# Side-chain swaps in a minibinder against methyltransferase H

The target is ribosomal RNA large subunit methyltransferase H from Flavobacteriales, possibly a single domain of the protein. Its site combines helical surfaces with loops and presents aromatic, aliphatic and charged side chains.

Target sequence: MNINLIVIGKTDQAAIKTLIADYKKRINHFAKFSILEIPDVRVSKKTSTKEQKRLEAEELEKYIDKSHITILLDEKGKEYTSQQFAQLLQKQMNTGIKTLNFIIGGPFGFDQRFYDAKYPQLAFSKMTFSHQMIRIFVTEQIYRGFTILNNLPYHHN

Starting binder, 92 residues: MSALEILEKLLKEAKKNVDKDPEKSAFSLLEFMAEAKKFVRASKVSIKKVRGKEKEFEEIFEKLMKRLNPSMRRNLESIRDDFYFFLEEAAQ

Structure prediction before any mutation:
């Protein structure tokens, strides 16, 4: 299974890049994992929030297909425990579908077309954080999910 | 600046911001963990010296957790737990 984390804007903070690369390397022992960084859309002070979301949606749609499983990472989504997230991963792998996408929206969230498409939604945070910090948390949870599914001693209580 | 001095500076920055800018403090702790892993893997600091900073790191971390909502706490705790696991593995 190919797993993509699709984000808007570069990961350019050095510590974030380092931590993400470490988790990505570990995830790739279980599945092909890629982080797809879509260039920021060009905006001006006259560009409305709605227009920015529309432009971002047009770029995001180039990376997703109806044959994919696509999940929105949105603070309005369902919160999962690490065990529940691991079961979500297993469930998607059991479908036989080759590609799973996790998408982080832009600073204003997703265009309405994404909500109208009824993609499942997950939340990793109920508070606004830097979008680059959220990339670490998502990547670590994907790795943690695979360690749970493979009974690896990663978590210690 | 030595590897250890860089790590000490990051903890100082995290402590400075823990009350006034919790997200900036959180980022400094992430930087500490990232740099410590990098320096240990490159043999620029011993695992023993990094572990010598764990008490100070944990004190700042626990103070920060009191300033954050539950989901941010869980997210940062996950990264910290992985960092402690790295330190235990590197010490063997």

All structures and effects on binding described here come from computational prediction, not from experiment.

The binder meets the site mainly through helices 2 and 4. Helix 2 lies along the target stretch from Q13 to R26, while helix 4 reaches the target's F124–F129 loop, the helix bearing F137 and E140, and Y23. Each mutant is built on the running best, initially the starting design, and compared with it. Swaps always refer to binder residues.

## M72H and D82L

Binder M72 packs against target F129. Binder D82 hydrogen-bonds to target Y23, forms a salt bridge with R26, touches Y154 and sits near the like charge of D22.

The mutant scores far below the starting design. H72 keeps the F129 contact and adds hydrogen bonds to the target loop, while L82 packs on Y23, R26 and Y154. The new bonds may not repay the loss of the aspartate's polar partners and the methionine's flexibility.

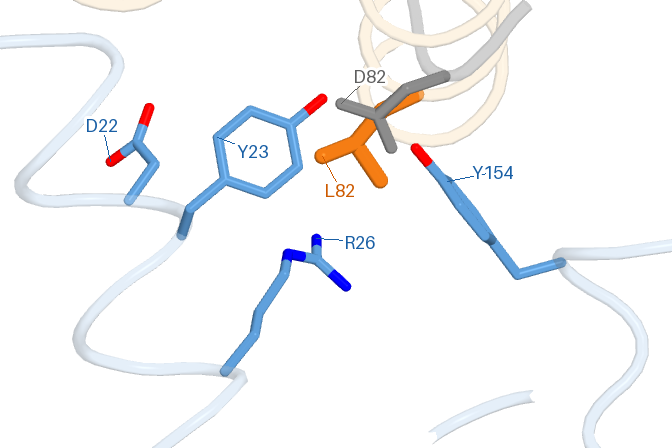
D82L beside target D22, Y23, R26 and Y154, with the old side chain in gray, the new one in orange and target residues in blue. Here and below, any dashes link polar atoms that lie close in one sampled model; the text follows the consensus of the predictions, so the two can differ.

## S71T and D82L

Binder S71, on helix 4, hydrogen-bonds to the backbone of target K126, and D82 again starts with its bonds to target Y23 and R26.

Predicted binding is sharply reduced. T71 only grazes target F124, and L82 packs on Y23 and R26. Both positions give up polar bonds, which plausibly matters in this arrangement of helix 4.

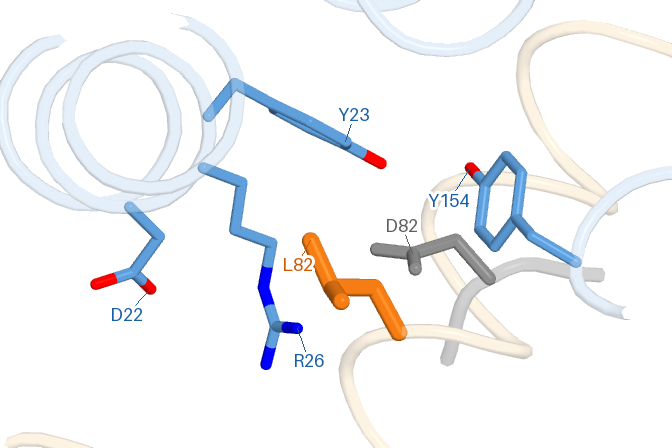
D82L with target D22, Y23, R26 and Y154.

## F27L and S71T

Binder F27, on helix 2, rests on target Q13 and I16, while S71 holds the target K126 backbone.

Predicted affinity is lower. L27 reaches I16 but not Q13, T71 merely brushes the loop, and binder L30 loses target M133. Thinner packing or the missing hydrogen bond could be responsible.

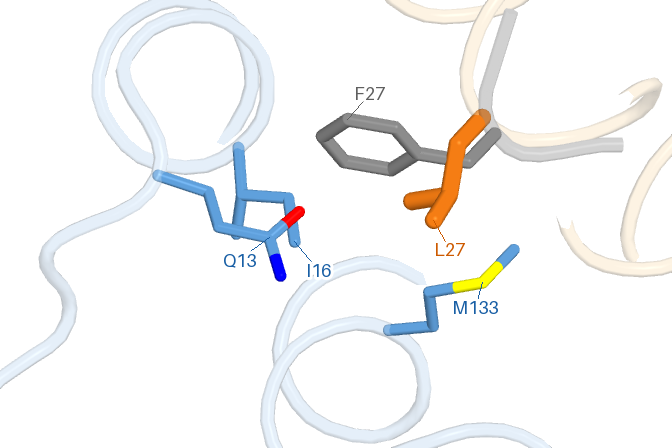
F27L with target Q13, I16 and M133.

## A34G and N75R

Binder A34 fits against target A15, T18 and L19. On helix 4, binder N75 bonds to the target F124 backbone and touches F137.

This mutant scores far below the running best, and no reliable bound arrangement emerges. Glycine may weaken helix 2, and a long, charged arginine may fit poorly beside F137, but there are no dependable contacts to test either idea.

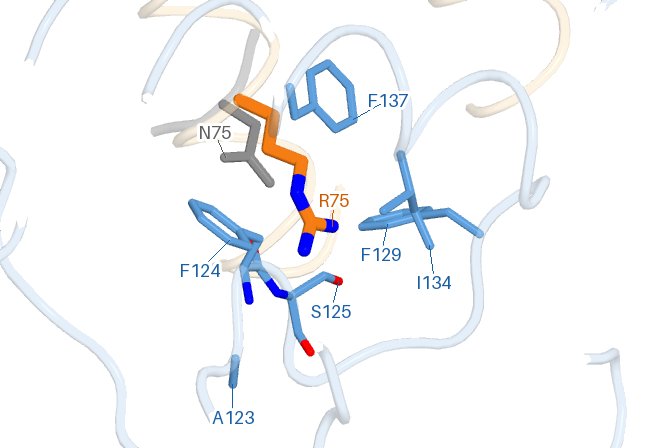
N75R laid onto the earlier design's pose, near target F124, S125, F129 and F137.

## L30F and D81Y

Binder L30 packs on target L19 and M133, whereas D81, on helix 4, has no consistent target partner.

Predicted binding is greatly reduced, and the model cannot place the binder with confidence. A phenyl ring may crowd the leucine's space, although the tyrosine could also contribute.

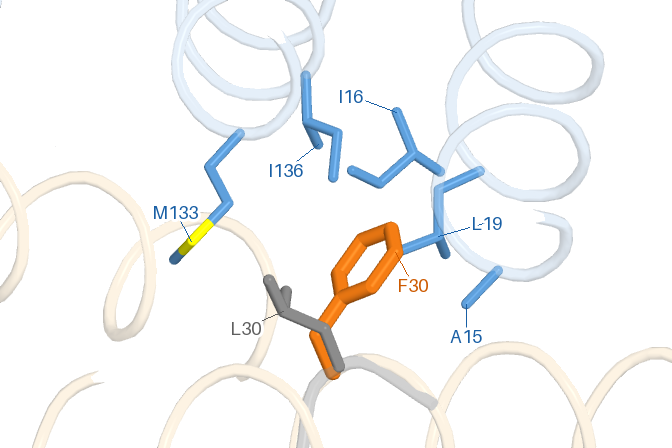
L30F laid onto the earlier design's pose, near target A15, I16, L19, M133 and I136.

## N75I and S78G

Binder N75 contacts the target F124 backbone and F137. One turn along helix 4, S78 only skims target E140, Q141, R144 and Y154.

Predicted binding is improved, and the mutant becomes the running best. I75 packs on F137, E140 and Q141, and the G78 backbone hydrogen-bonds to target Y23, which no longer bonds to binder D82. Binder L68 and N69 gain contacts with target M127 and S125, respectively. Isoleucine probably suits the aromatic surface while glycine lets the helix settle closer, though neither swap is tested alone.

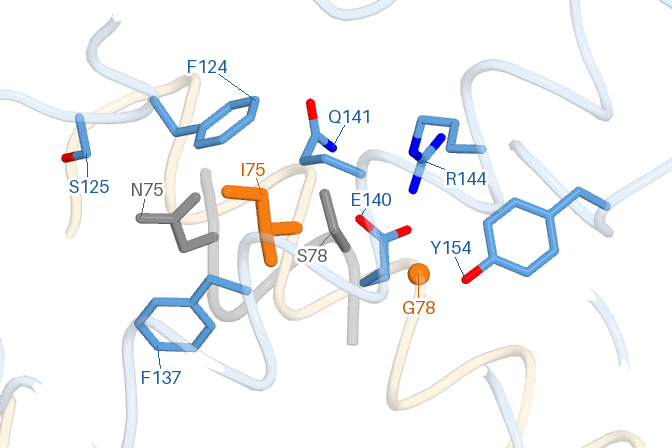
N75I and S78G with target F124, F137, E140, Q141, R144 and Y154.

## S71T and D82L with I75 and G78

In the running best, binder S71 hydrogen-bonds to target E79 and the F124 backbone. Binder D82 packs on target Y23 and pairs with R26.

Predicted binding is essentially unchanged, so the swaps are not kept. T71 retains the F124 bond, and L82 packs on Y23, R26 and Y154. The same pair was very costly in the starting design. It may be tolerated now because threonine still bonds to the loop and D82 has no Y23 hydrogen bond left to lose.

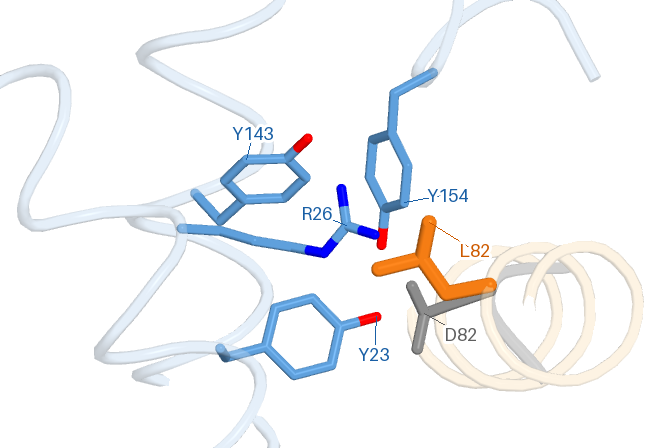
D82L with target Y23, R26, Y143 and Y154.

## M72H and F86T

Binder M72 now lies against target S125, M127, F129 and F137. Binder F86, farther along helix 4, makes no stable target contact.

The mutant scores far below the running best. H72 bonds to the target F124 backbone but loses M127, T86 just brushes R26, and binder R41 loses its salt bridge to target D22. Histidine may suit this largely nonpolar patch poorly, and removing F86 might disturb the binder's own packing.

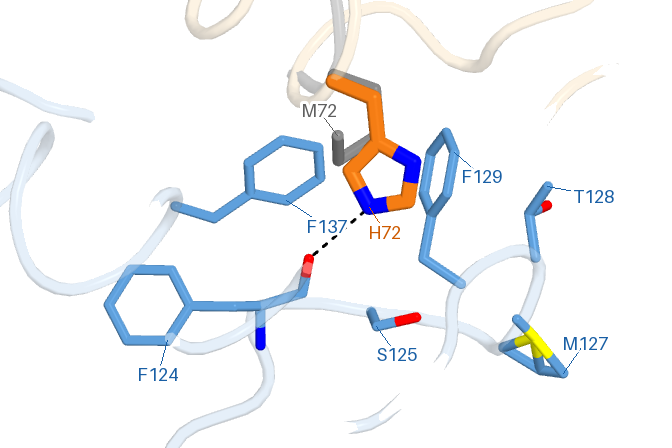
M72H with target F124, S125, M127, F129 and F137.

## E23L and R41K

Both positions lie on helix 2. Binder E23 packs on target F129 and M133 and bonds to the S130 backbone, while R41 forms a salt bridge with target D22.

Predicted affinity is much lower, with no trustworthy placement of the binder. Leucine cannot make the glutamate's hydrogen bond, and lysine is shorter than arginine, so both ends of the helix may lose their hold.

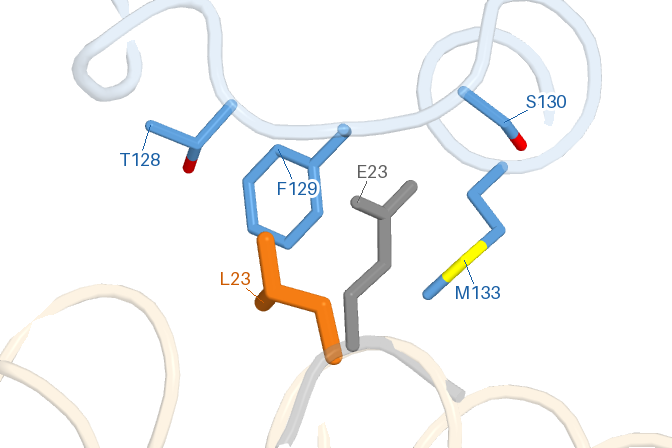
E23L with target T128, F129, S130 and M133.

## R67Q and D82L

Binder R67, on helix 3, has only glancing contact with target M127, and D82 meets target Y23 and R26.

The mutant scores about level with the running best, which stays. Q67 remains peripheral, and L82 packs on Y23, R26 and Y154. Nonpolar packing appears roughly to offset the lost salt bridge.

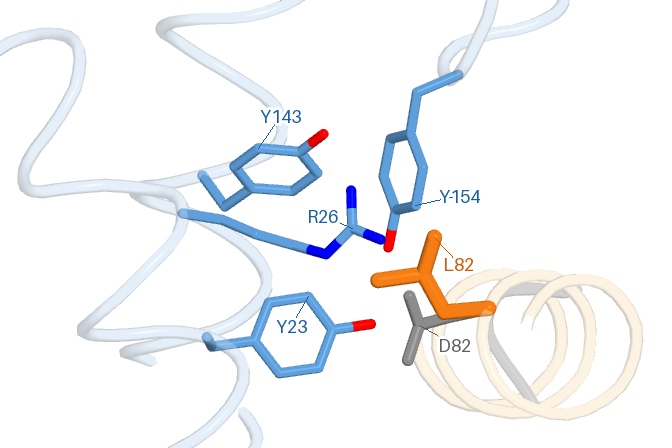
D82L with target Y23, R26, Y143 and Y154.

## M72H and F85V

Binder M72 spans target S125, M127, F129 and F137, while F85, on helix 4, packs on target H155.

Predicted binding is reduced. H72 keeps those partners and bonds to S125, but binder L68 loses M127 and N69 loses its S125 bond. V85 has no regular target contact. Histidine recurs in weaker-scoring mutants, which suggests that it unsettles the fit against the loop.

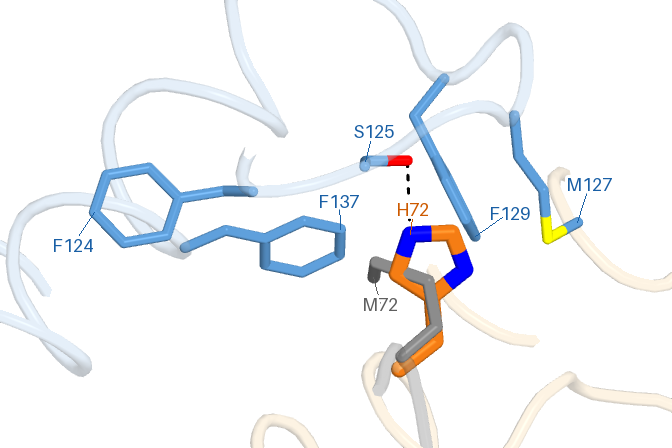
M72H with target F124, S125, M127, F129 and F137.

## I75V and G78A

Binder I75 covers target F137, E140 and Q141, and the G78 backbone bonds to target Y23.

The mutant falls far below the running best. V75 no longer reaches Q141, and A78 touches target Y154 without the Y23 bond. Removing one methyl group and adding another seems enough to spoil a close fit.

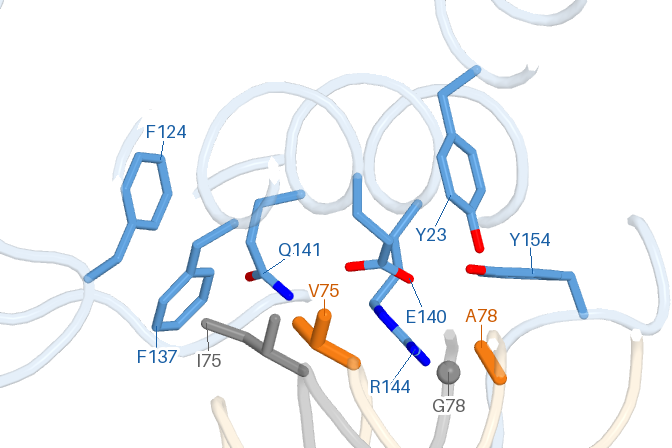
I75V and G78A with target Y23, F137, E140, Q141 and Y154.

## F27Y and R41L

Binder F27 packs on target Q13, I16 and M133, and R41 pairs with target D22.

Predicted affinity is markedly lower. Y27 keeps the same partners, whereas L41 has no lasting contact with the target. The lost salt bridge is the more evident explanation, though a cost from the tyrosine hydroxyl is possible.

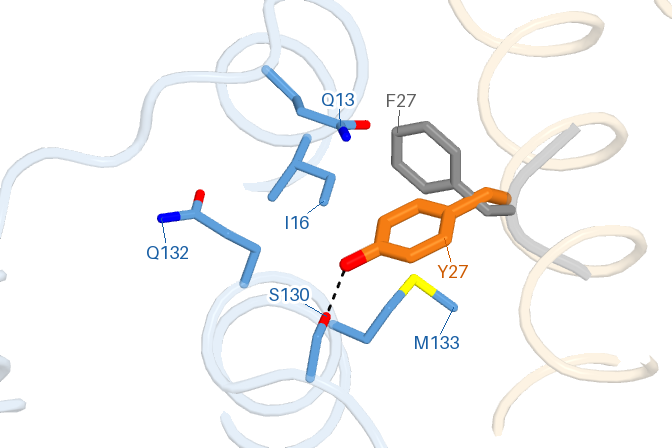
F27Y with target Q13, I16, S130, Q132 and M133.

## L76S and F85N

On helix 4, binder L76 rests on target F137 and F85 on target H155.

Predicted binding is strongly reduced. S76 scarcely reaches F137, and N85 finds no consistent partner. Small polar side chains probably leave F137 less well covered and may destabilize the helix.

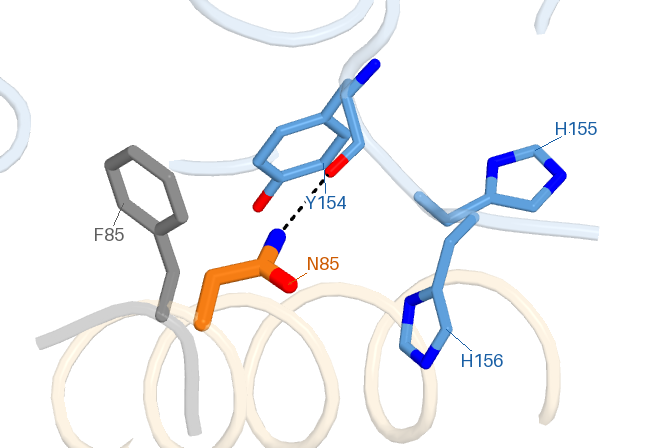
F85N with target Y154, H155 and H156.

## N69P and M72Y

Binder N69, in the loop before helix 4, bonds to target S125 and touches M127. Binder M72 packs on both, as well as target F129 and F137.

This mutant scores far below the running best. P69 lacks the S125 bond, Y72 loses M127, and binder G78 no longer bonds to target Y23. A stiffer loop or a bulky ring may displace helix 4.

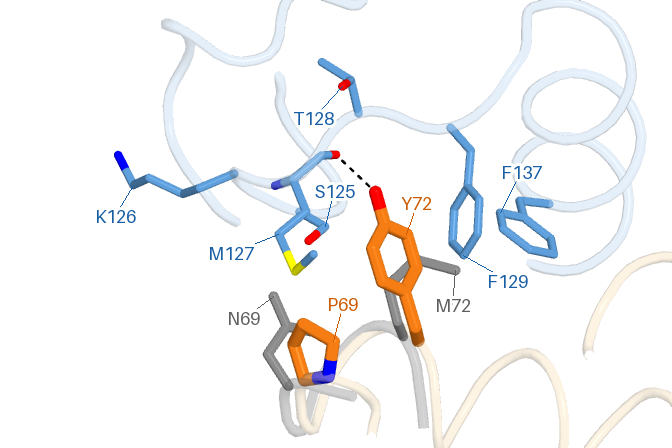
N69P and M72Y with target S125, M127, F129 and F137.

## D82L and F85V

Binder D82 packs on target Y23 and forms a salt bridge with R26, while F85 touches target H155.

Predicted affinity is higher, and this mutant becomes the running best. L82 packs on Y23, R26 and Y154 and also reaches Y143, while V85 only grazes R26. The backbone of binder I79 gains a bond to Y23. Neither swap gave a gain with other partners, so the smaller valine may be letting leucine seat more fully among the tyrosines.

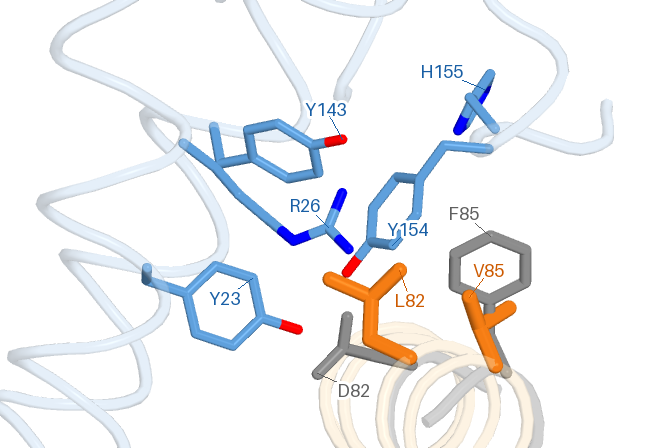
D82L and F85V with target Y23, R26, Y143, Y154 and H155.

## E31H and R41K

On helix 2, binder E31 lies against target A15, and R41 pairs with target D22.

The mutant scores below the running best and is set aside. H31 still touches A15, but K41 makes no steady contact. Positive charge alone seems insufficient, and arginine's reach may be needed to engage D22.

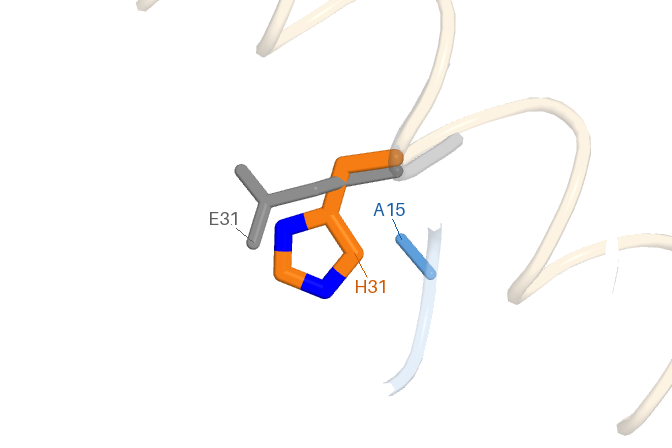
E31H with target A15.

## The resulting design

The best design overall carries N75I, S78G, D82L and F85V. It scores above the starting design, and its interface is predicted with confidence.

Final sequence: MSALEILEKLLKEAKKNVDKDPEKSAFSLLEFMAEAKKFVRASKVSIKKVRGKEKEFEEIFEKLMKRLNPSMRRILEGIRDLFYVFLEEAAQ

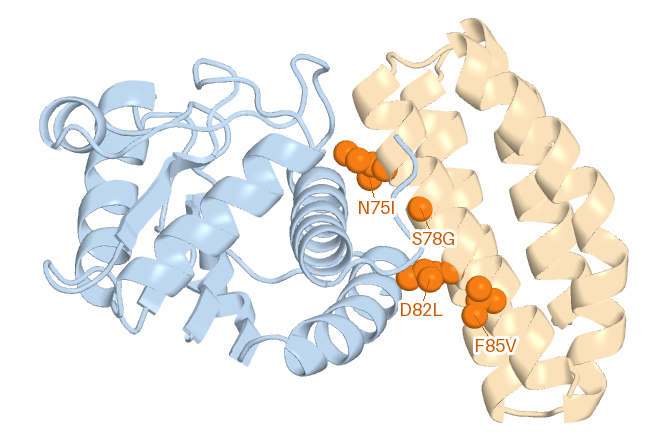
The whole final complex, with the target in pale blue, the binder in pale orange and side chains that differ from the start as orange spheres.

## What the target wants from a binder

The predictions favor a close, largely nonpolar fit along binder helix 4. This means flexible methionine at 72 against target M127, F129 and F137, isoleucine at 75 over F137, E140 and Q141, and glycine at 78, whose backbone bonds to Y23. Binder I79 adds packing on target Y23 and E140. Leucine at 82 suits target Y23, Y143 and Y154, but a gain appears only when I75, G78 and V85 accompany it.

On helix 2, the predictions favor keeping F27, L30 and A34 against the target surface from Q13 to L19. Polar anchors flank them, with binder E23 bonding to the target S130 backbone and binder K37 and R41 pairing with target D22.

They disfavor mutants that replace R41, even with lysine, put histidine or tyrosine at 72, combine valine at 75 with alanine at 78, or make 76 and 85 polar. Because every swap is tested in a pair, these preferences are firmest where they recur with different partners, as at binder positions 41 and 72.